# Nanobody substitutions against a TfoX N-terminal domain protein

The target is a TfoX N-terminal domain-containing protein from the Terrabacteria group, and the sequence used here may be one domain of it.

Target sequence: MELQALRQHLEEAAEQAAPGVPLSFRAMFGGLAAYAYGQVFASLSDVGLALKLPAQAQAALLEEAGAKRLQYDPGSPPSKQYVVVPEGFLARPEALAPWVKASLEHVAGLPPKARRR

Starting nanobody (VHH, 123 residues): QVQLVESGGGLVQAGGSLRLSCAASESISSFKAMGWFRQAPGPEREFVATIRLSTGSTYYRNSVKGRFTISRDNAKNTVYLQMNNMKPEDTAVYYCAADSNKSGDVNPDDIYWGQGTQVTVSS

This is the structural model for those sequences.
């Protein structure tokens, strides 16, 4: 899936989930990282849209057919924090938005990160 | 403190070639991946090429496949981008990057960036 389509789907779901919360995007290896509240909450890549979630929400999303832990390639360990959403959710904001909301709420509660300057 | 120093940028005519180098201040085998990104006028850097340093596996943006090659020299702690058959749309500031985080998680703030080198392709 193209990165611009993934970005558009995420932006639509985020506006529904948390209207007016600014998103920003940074290049990363394999795609884009999406930020809210100064924190990364999503990964956009050729493997799809992955959301950073608390453990309980990770378990819940992984019960959906087509969900999987983020893994960029077979040589990398699977993510302990990010779950790739089912592809069928991407064009359906009502299916995607609850998970985006859970991700945004999760990262809003994280402590400030040390930043490279 | 990891430092990355790019060199090799400049002006080239369409169809021409340039080779970028990125020298790291420490062993490149200690990184998960290194790669090249570029930024034309606009808000976002875009992926160009990466190499996973544990396996040597390479990945390319579709628009540069067959024209650009990423490679490494572990003895020199250097990663290269050979850019052939260049086109005006390749004009950008090119950045070397290194991902020091070997976990499976997304940590964009753990990416070290070089200062960038200008590449300009004239028609």
């Amino acid at each position: 899936m193209e990165l611009q389509a993934l970005r558009q789907h995420l932006e639509e779901a985020a506006e529904q989930a948390a209207p007016g919360v600014p998103l920003s995007f940074r290049a990363m290896f394999g795609g884009l990282a999406a930020y809210a509240y100064g924190q990364v909450f999503a990964s956009l890549s050729d493997v799809g849209l992955a959301l950073k979630l608390p453990a309980q929400a990770q378990a819940a999303l992984l019960e959906e057919a087509g969900a999987k832990r983020l893994q960029y390639d077979p040589g990398s360990p699977p993510s302990k924090q990010y779950v790739v959403v089912p592809e069928g959710f991407l064009a359906r904001p009502e299916a995607l938005a609850p998970w985006v909301k859970a991700s945004l709420e999760h990262v809003a509660g994280l402590p400030p990160k040390a930043r490279r300057r | 403190q990891v430092q990355l120093v790019e060199s090799g940028g400049g002006l080239v005519q369409a169809g021409g070639s340039l080779r970028l180098s990125c020298a790291a201040s420490e062993s490149i085998s200690s990184f998960k991946a290194m790669g090249w990104f570029r930024q034309a006028p606009g808000p976002e850097r875009e992926f160009v090429a990466t190499i996973r340093l544990s396996t040597g596996s390479t990945y390319y943006r579709n628009s540069v496949k067959g024209r650009f090659t990423i490679s490494r020299d572990n003895a020199k702690n250097t990663v290269y981008l050979q850019m052939n058959n260049m086109k005006p749309e390749d004009t950008a500031v090119y950045y070397c990057a290194a991902d020091s985080n070997k976990s499976g998680d997304v940590n964009p703030d753990d990416i070290y960036w070089g200062q960038g080198t200008q590449v300009t392709v004239s028609s």

The site spans target strands carrying R26, M28, Y35, V40 and Y82, the loop around F29, the loop from L70 to Q81, and the tail near R116. Numbering is sequential along each chain and follows no antibody scheme. All structures and effects on binding here come from a prediction model, not from experiments.

Each round modifies the reference, the best design so far, which is initially the starting nanobody.

## Round 1: T50V, D99G, V106S

Together, T50V in CDR2 and D99G and V106S in CDR3 are predicted to destabilize the complex. In the reference, binder T50 and D99 lie against target F29, while V106 nestles among target M28, V40 and Y82. The variant cannot be placed reliably. Lost packing is a plausible cause, but no single substitution can be blamed.

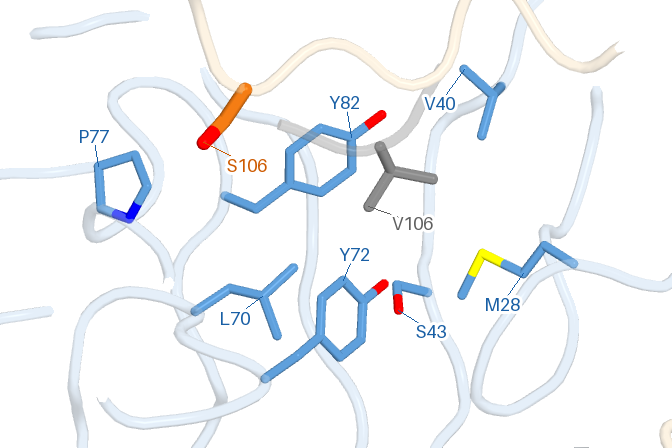
V106S laid onto the reference pose near target M28, V40 and Y82, with the old side chain gray, the new one orange and target residues blue. Only one of the repeated predictions is pictured each time, with dashes for its possible hydrogen bonds; the text counts only contacts that most of the models share.

## Round 2: D109S

With D109S in CDR3, the nanobody is expected to be a weaker binder. The aspartate forms a salt bridge with target R26, and its backbone hydrogen-bonds to target R116. The new binding geometry is uncertain, but neutral serine cannot keep the charge pairing, which may explain the loss.

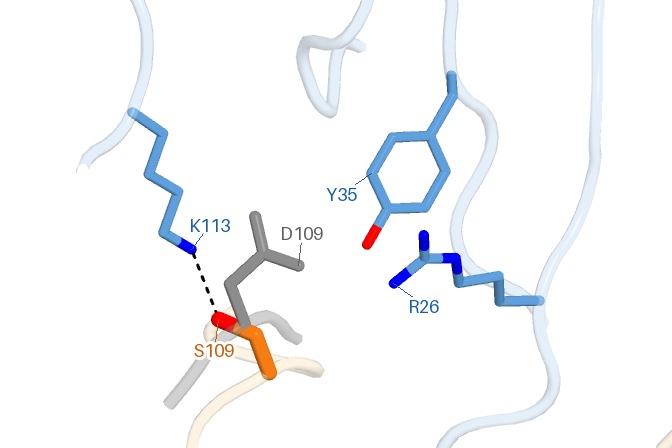
D109S with target R26, Y35 and K113.

## Round 3: V106R

V106R is predicted to destabilize the complex. Valine suits the largely nonpolar patch of target M28, V40 and Y82. Arginine is probably too long and too costly to bury there, although the model settles on no dependable arrangement.

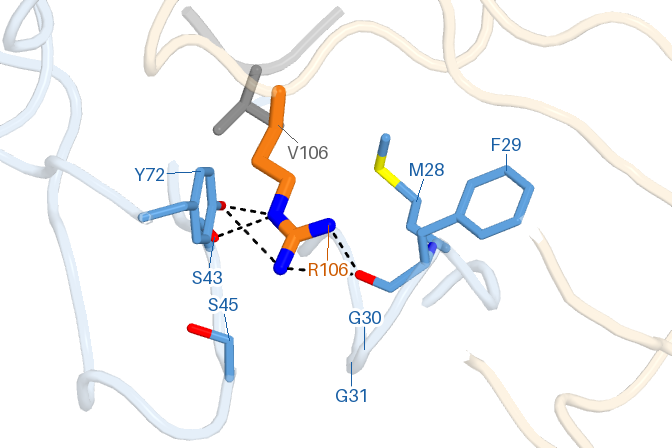
V106R with target M28, F29, S43 and Y72.

## Round 4: G35P

A weaker binder is expected from G35P in CDR1. The glycine only grazes target F29, and the variant's placement is unresolved, so contacts explain little. Proline restricts the backbone and removes an amide hydrogen, which could disturb the nanobody's own fold.

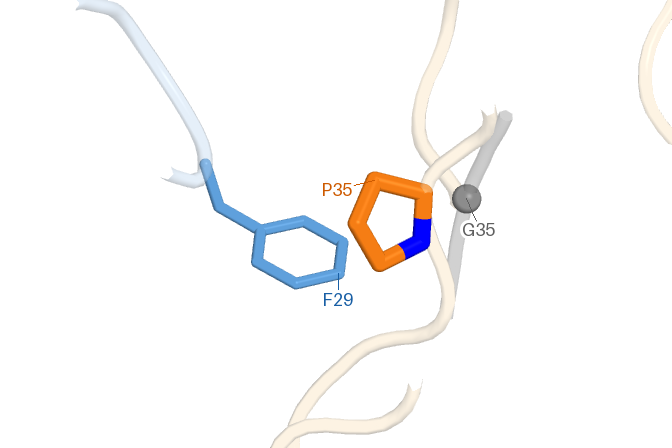
G35P laid onto the reference pose beside target F29.

## Round 5: A97L

A97L, at the base of CDR3, is predicted to destabilize the complex. The alanine methyl group already rests against target F29. Leucine is also nonpolar but may crowd the ring, an inference made without a trustworthy model of the variant complex.

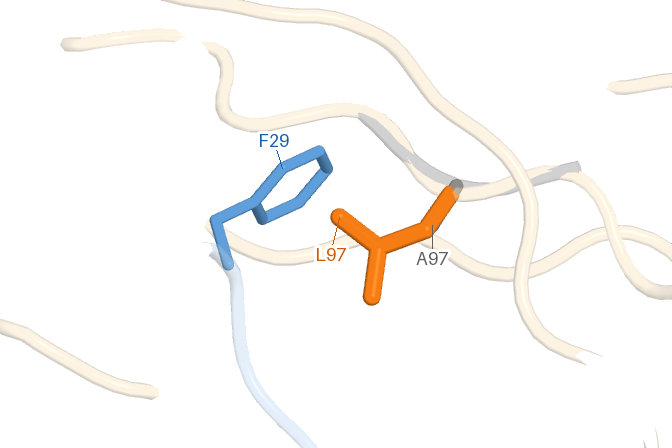
A97L laid onto the reference pose beside target F29.

## Round 6: S103I

The CDR3 variant S103I is expected to be a weaker binder. Serine makes only marginal contact with target P77, and isoleucine's contacts cannot be assigned. The interface offers no clear explanation.

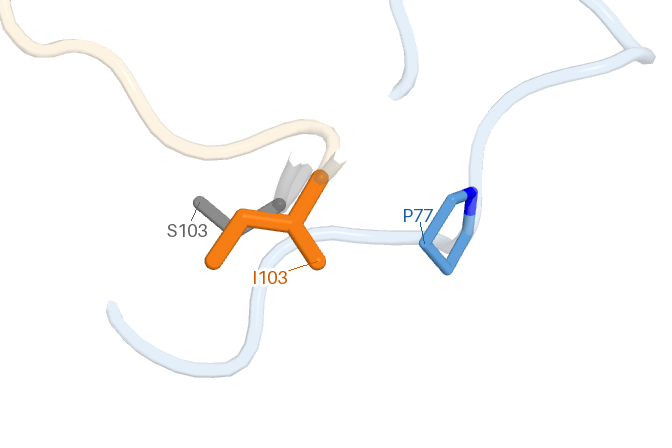
S103I with target P77.

## Round 7: G104T

G104T is predicted to destabilize the complex. This CDR3 glycine brushes target P77 and S79. The variant has no well-defined binding mode, but a branched side chain may hinder a loop shape that glycine allows.

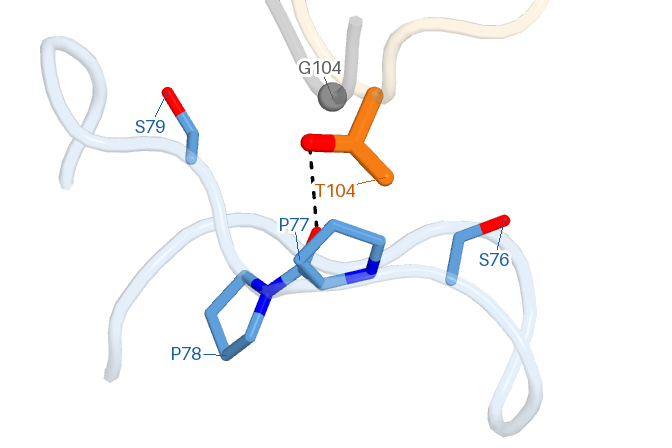
G104T with target S76, P77, P78 and S79.

## Round 8: R52N, G104L, D105H

Combining R52N in CDR2 with G104L and D105H in CDR3 is expected to give a weaker binder. Binder R52 forms a salt bridge with target D73, and binder D105 hydrogen-bonds to target S79, Q81 and the K80 backbone. The substitutions put both polar anchors and a flexible glycine at risk. Their effects cannot be separated, and the new contacts are unknown.

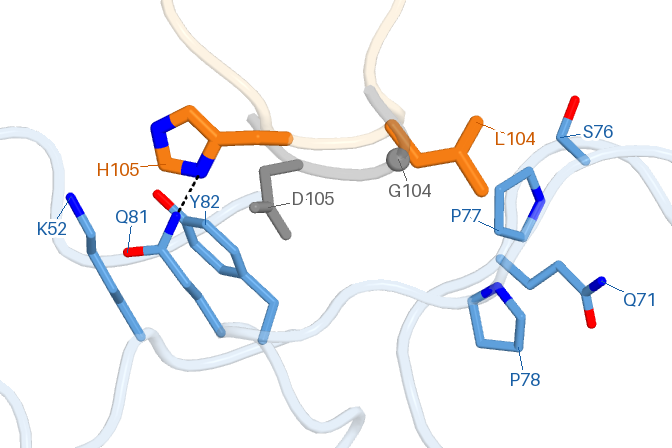
D105H and G104L with target P77, Q81 and Y82.

## Round 9: D99R, D105V, D109L

The CDR3 set D99R, D105V and D109L is predicted to destabilize the complex. These aspartates engage target F29, the S79 to Q81 stretch and R26, respectively. No reliable pose emerges, but valine and leucine side chains cannot supply hydrogen bonds or a salt bridge, which may contribute.

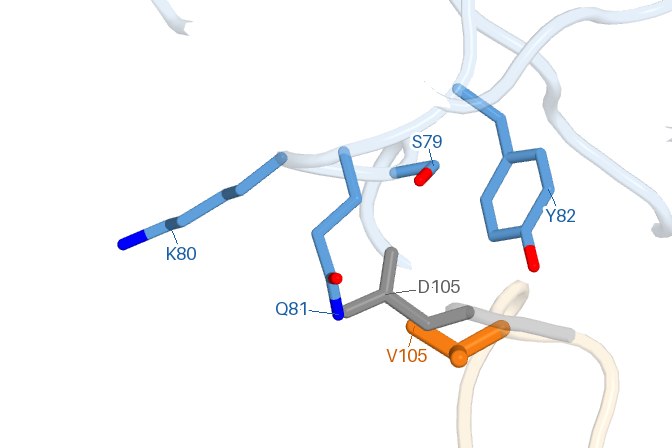
D105V with target S79, K80, Q81 and Y82.

## Round 10: G35Y, D99M, P108I

The variant carrying G35Y, D99M and P108I is expected to be a weaker binder. Binder G35 and D99 border target F29, while P108 in CDR3 leans on target Y35 and V40. Added bulk could disrupt either area, though the variant's position is too uncertain to tell. The starting nanobody remains the reference.

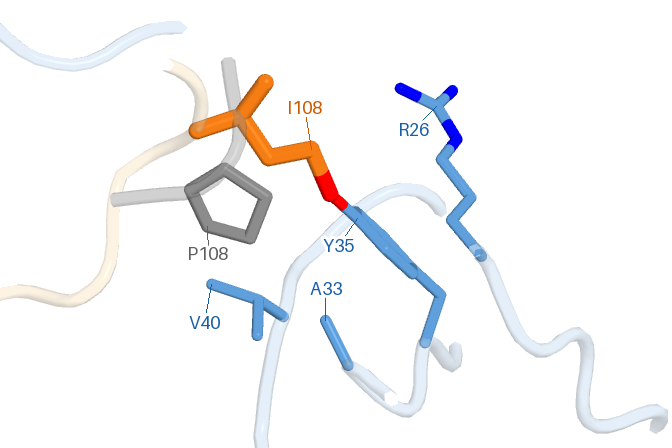
P108I with target R26, A33, Y35 and V40.

## Round 11: R52F

R52F is predicted to stabilize the complex substantially. Phenylalanine gives up the salt bridge with target D73 but still lies against that residue, and binder T55 and S57 now hydrogen-bond to it. Binder F47 gains packing against target F29 as binder A33 loses it.

The ring may let CDR2 settle so that small hydroxyl groups satisfy the carboxylate in place of a flexible arginine. R52F is carried forward.

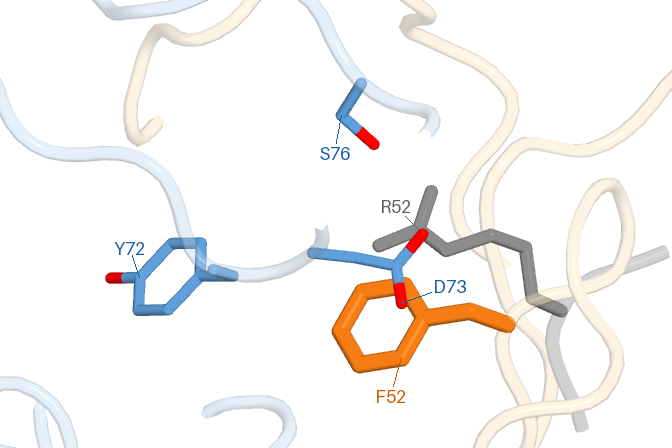
R52F with target Y72, D73 and S76.

## Round 12: K32Y, A33F, T55S

Adding K32Y and A33F in CDR1 and T55S in CDR2 is expected to give a much weaker binder. Binder Y32 packs against target S76, which lysine only skimmed, and S55 keeps the hydrogen bond to target D73. Binder F33 finds no steady partner, whereas alanine lightly touched target F29.

Binder D99 and I111 also lose their packing with target F29, and P108 with target V40. The bulkier CDR1 may displace CDR3, but no substitution is isolated.

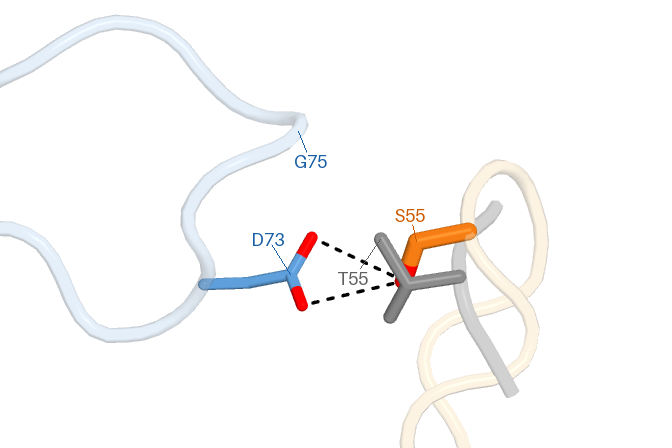
T55S with target D73 and G75.

## Round 13: S54T, Y59V, D109P

S54T and Y59V in CDR2, together with D109P, are predicted to destabilize the complex severely. In this reference, binder S54 and D109 barely reach target G75 and K113, respectively, and Y59 has no persistent contact. These sparse contacts do not explain the loss, and the variant cannot be positioned with confidence. Proline might distort CDR3.

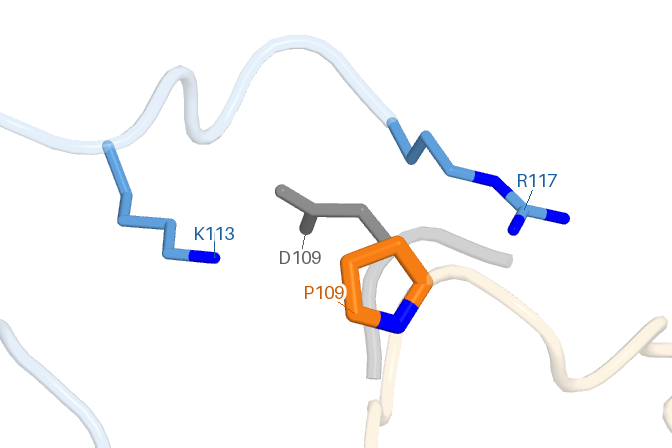
D109P with target K113 and R117.

## Round 14: K102R

K102R in CDR3 is expected to yield a weaker binder. Both side chains are positive and both only graze target P77, so the contacts leave the difference unexplained.

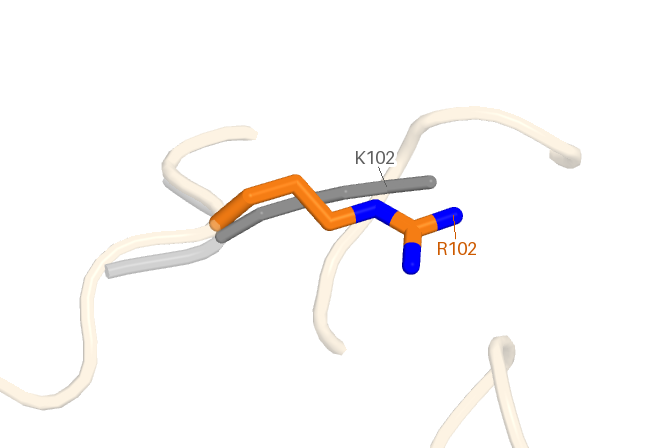
K102R, with no target residue close enough to draw.

## Round 15: K32Y, A33R, D110Y

K32Y and A33R, with D110Y in CDR3, are predicted to stabilize the complex greatly. Binder Y32 packs against and hydrogen-bonds to target S76, and R33 lies against target F29, where both earlier residues made only glancing contact. Binder D110 had no steady partner, whereas Y110 rests against target R116 and forms a backbone hydrogen bond to it.

Elsewhere, binder Y59 gains a hydrogen bond to the target Y72 backbone, and binder N62 one to target E2. Binder V106 trades target Y72 for S43, while D105 loses its bond to target S79 and its packing with Q81.

Arginine and aromatic rings often pack well together, which may help at both 33 and 110. K32Y also appears in round 12, so it does not guarantee a gain. All three substitutions join R52F in the reference.

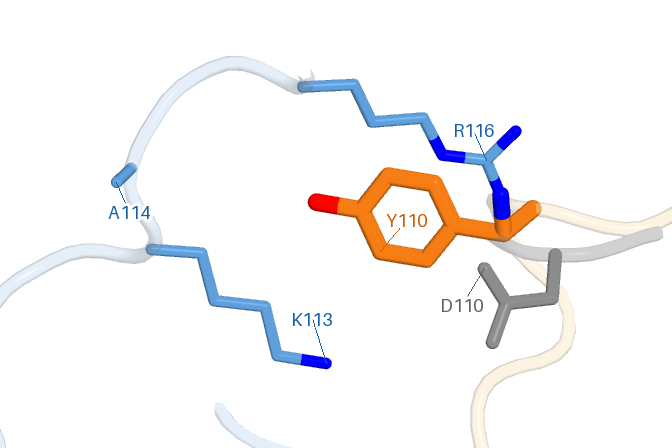
D110Y with target K113, A114 and R116.

## Round 16: S57A, P108I, Y112R

A much weaker binder is expected from S57A in CDR2 with P108I and Y112R in CDR3. Alanine loses serine's hydrogen bond to target D73, and arginine loses tyrosine's faint contact with target R116. Isoleucine keeps proline's contacts with target M28 and A33 and exchanges Y35 for V40, S43 and Y72.

Binder T55, V106 and D109 gain packing, but the hydrogen bonds from binder Y32, Y59 and N62 disappear. The extra packing apparently fails to offset the lost polar contacts.

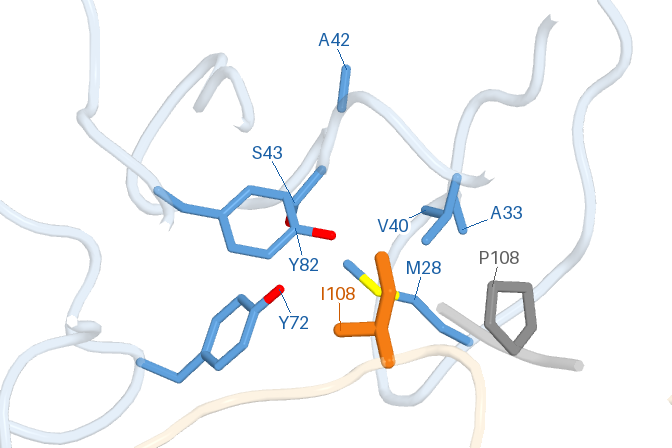
P108I with target M28, A33, V40, S43 and Y72, with the old binder laid onto the new pose.

## Round 17: A97F

A97F is predicted to destabilize the complex sharply. Alanine still sits against target F29, and the variant yields no credible pose. As with leucine in round 5, the likely problem is too little room.

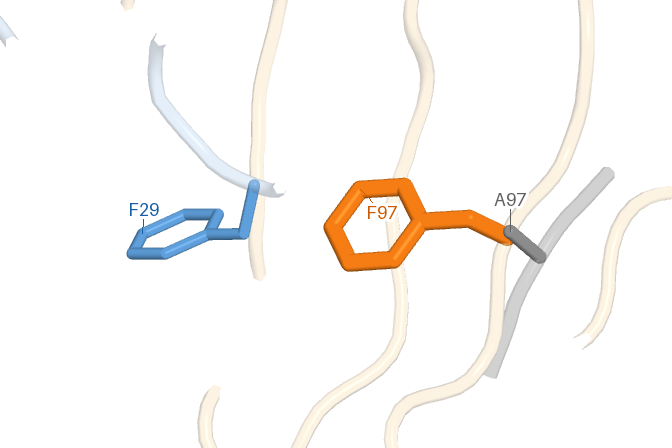
A97F with target F29.

## The resulting design

The best design comes from round 15 and carries K32Y, A33R, R52F and D110Y. Its interface is modelled with confidence, and it is expected to be a much stronger binder than the starting nanobody.

Final sequence: QVQLVESGGGLVQAGGSLRLSCAASESISSFYRMGWFRQAPGPEREFVATIFLSTGSTYYRNSVKGRFTISRDNAKNTVYLQMNNMKPEDTAVYYCAADSNKSGDVNPDYIYWGQGTQVTVSS

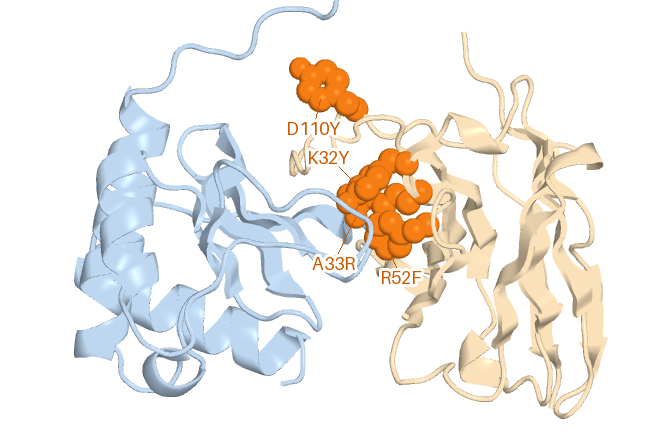
The final complex, with the target pale blue, the binder pale orange and side chains that differ from the start as orange spheres.

## What this target wants from a binder

The predictions favor a close fit around target F29, supplied by binder R33, F37, F47, T50, A97, D99 and I111. Compact nonpolar residues at binder 106 and 108 cover the neighboring patch around target M28.

At target D73, they favor phenylalanine over arginine at binder 52, with hydrogen bonds from binder T55, S57 and Y59. Tyrosines at 32 and 110, favored as a set with R33, reach target S76 and R116. Acidic binder D109 pairs with target R26, as does the untested framework E44 with target R7.

The predictions argue against enlarging binder A97, placing arginine at 106 or 102, proline at 35 or serine at 109, and putting branched side chains at 103 or 104. They also suggest that added packing is a poor trade when it costs the hydrogen bonds around the target's D73 loop.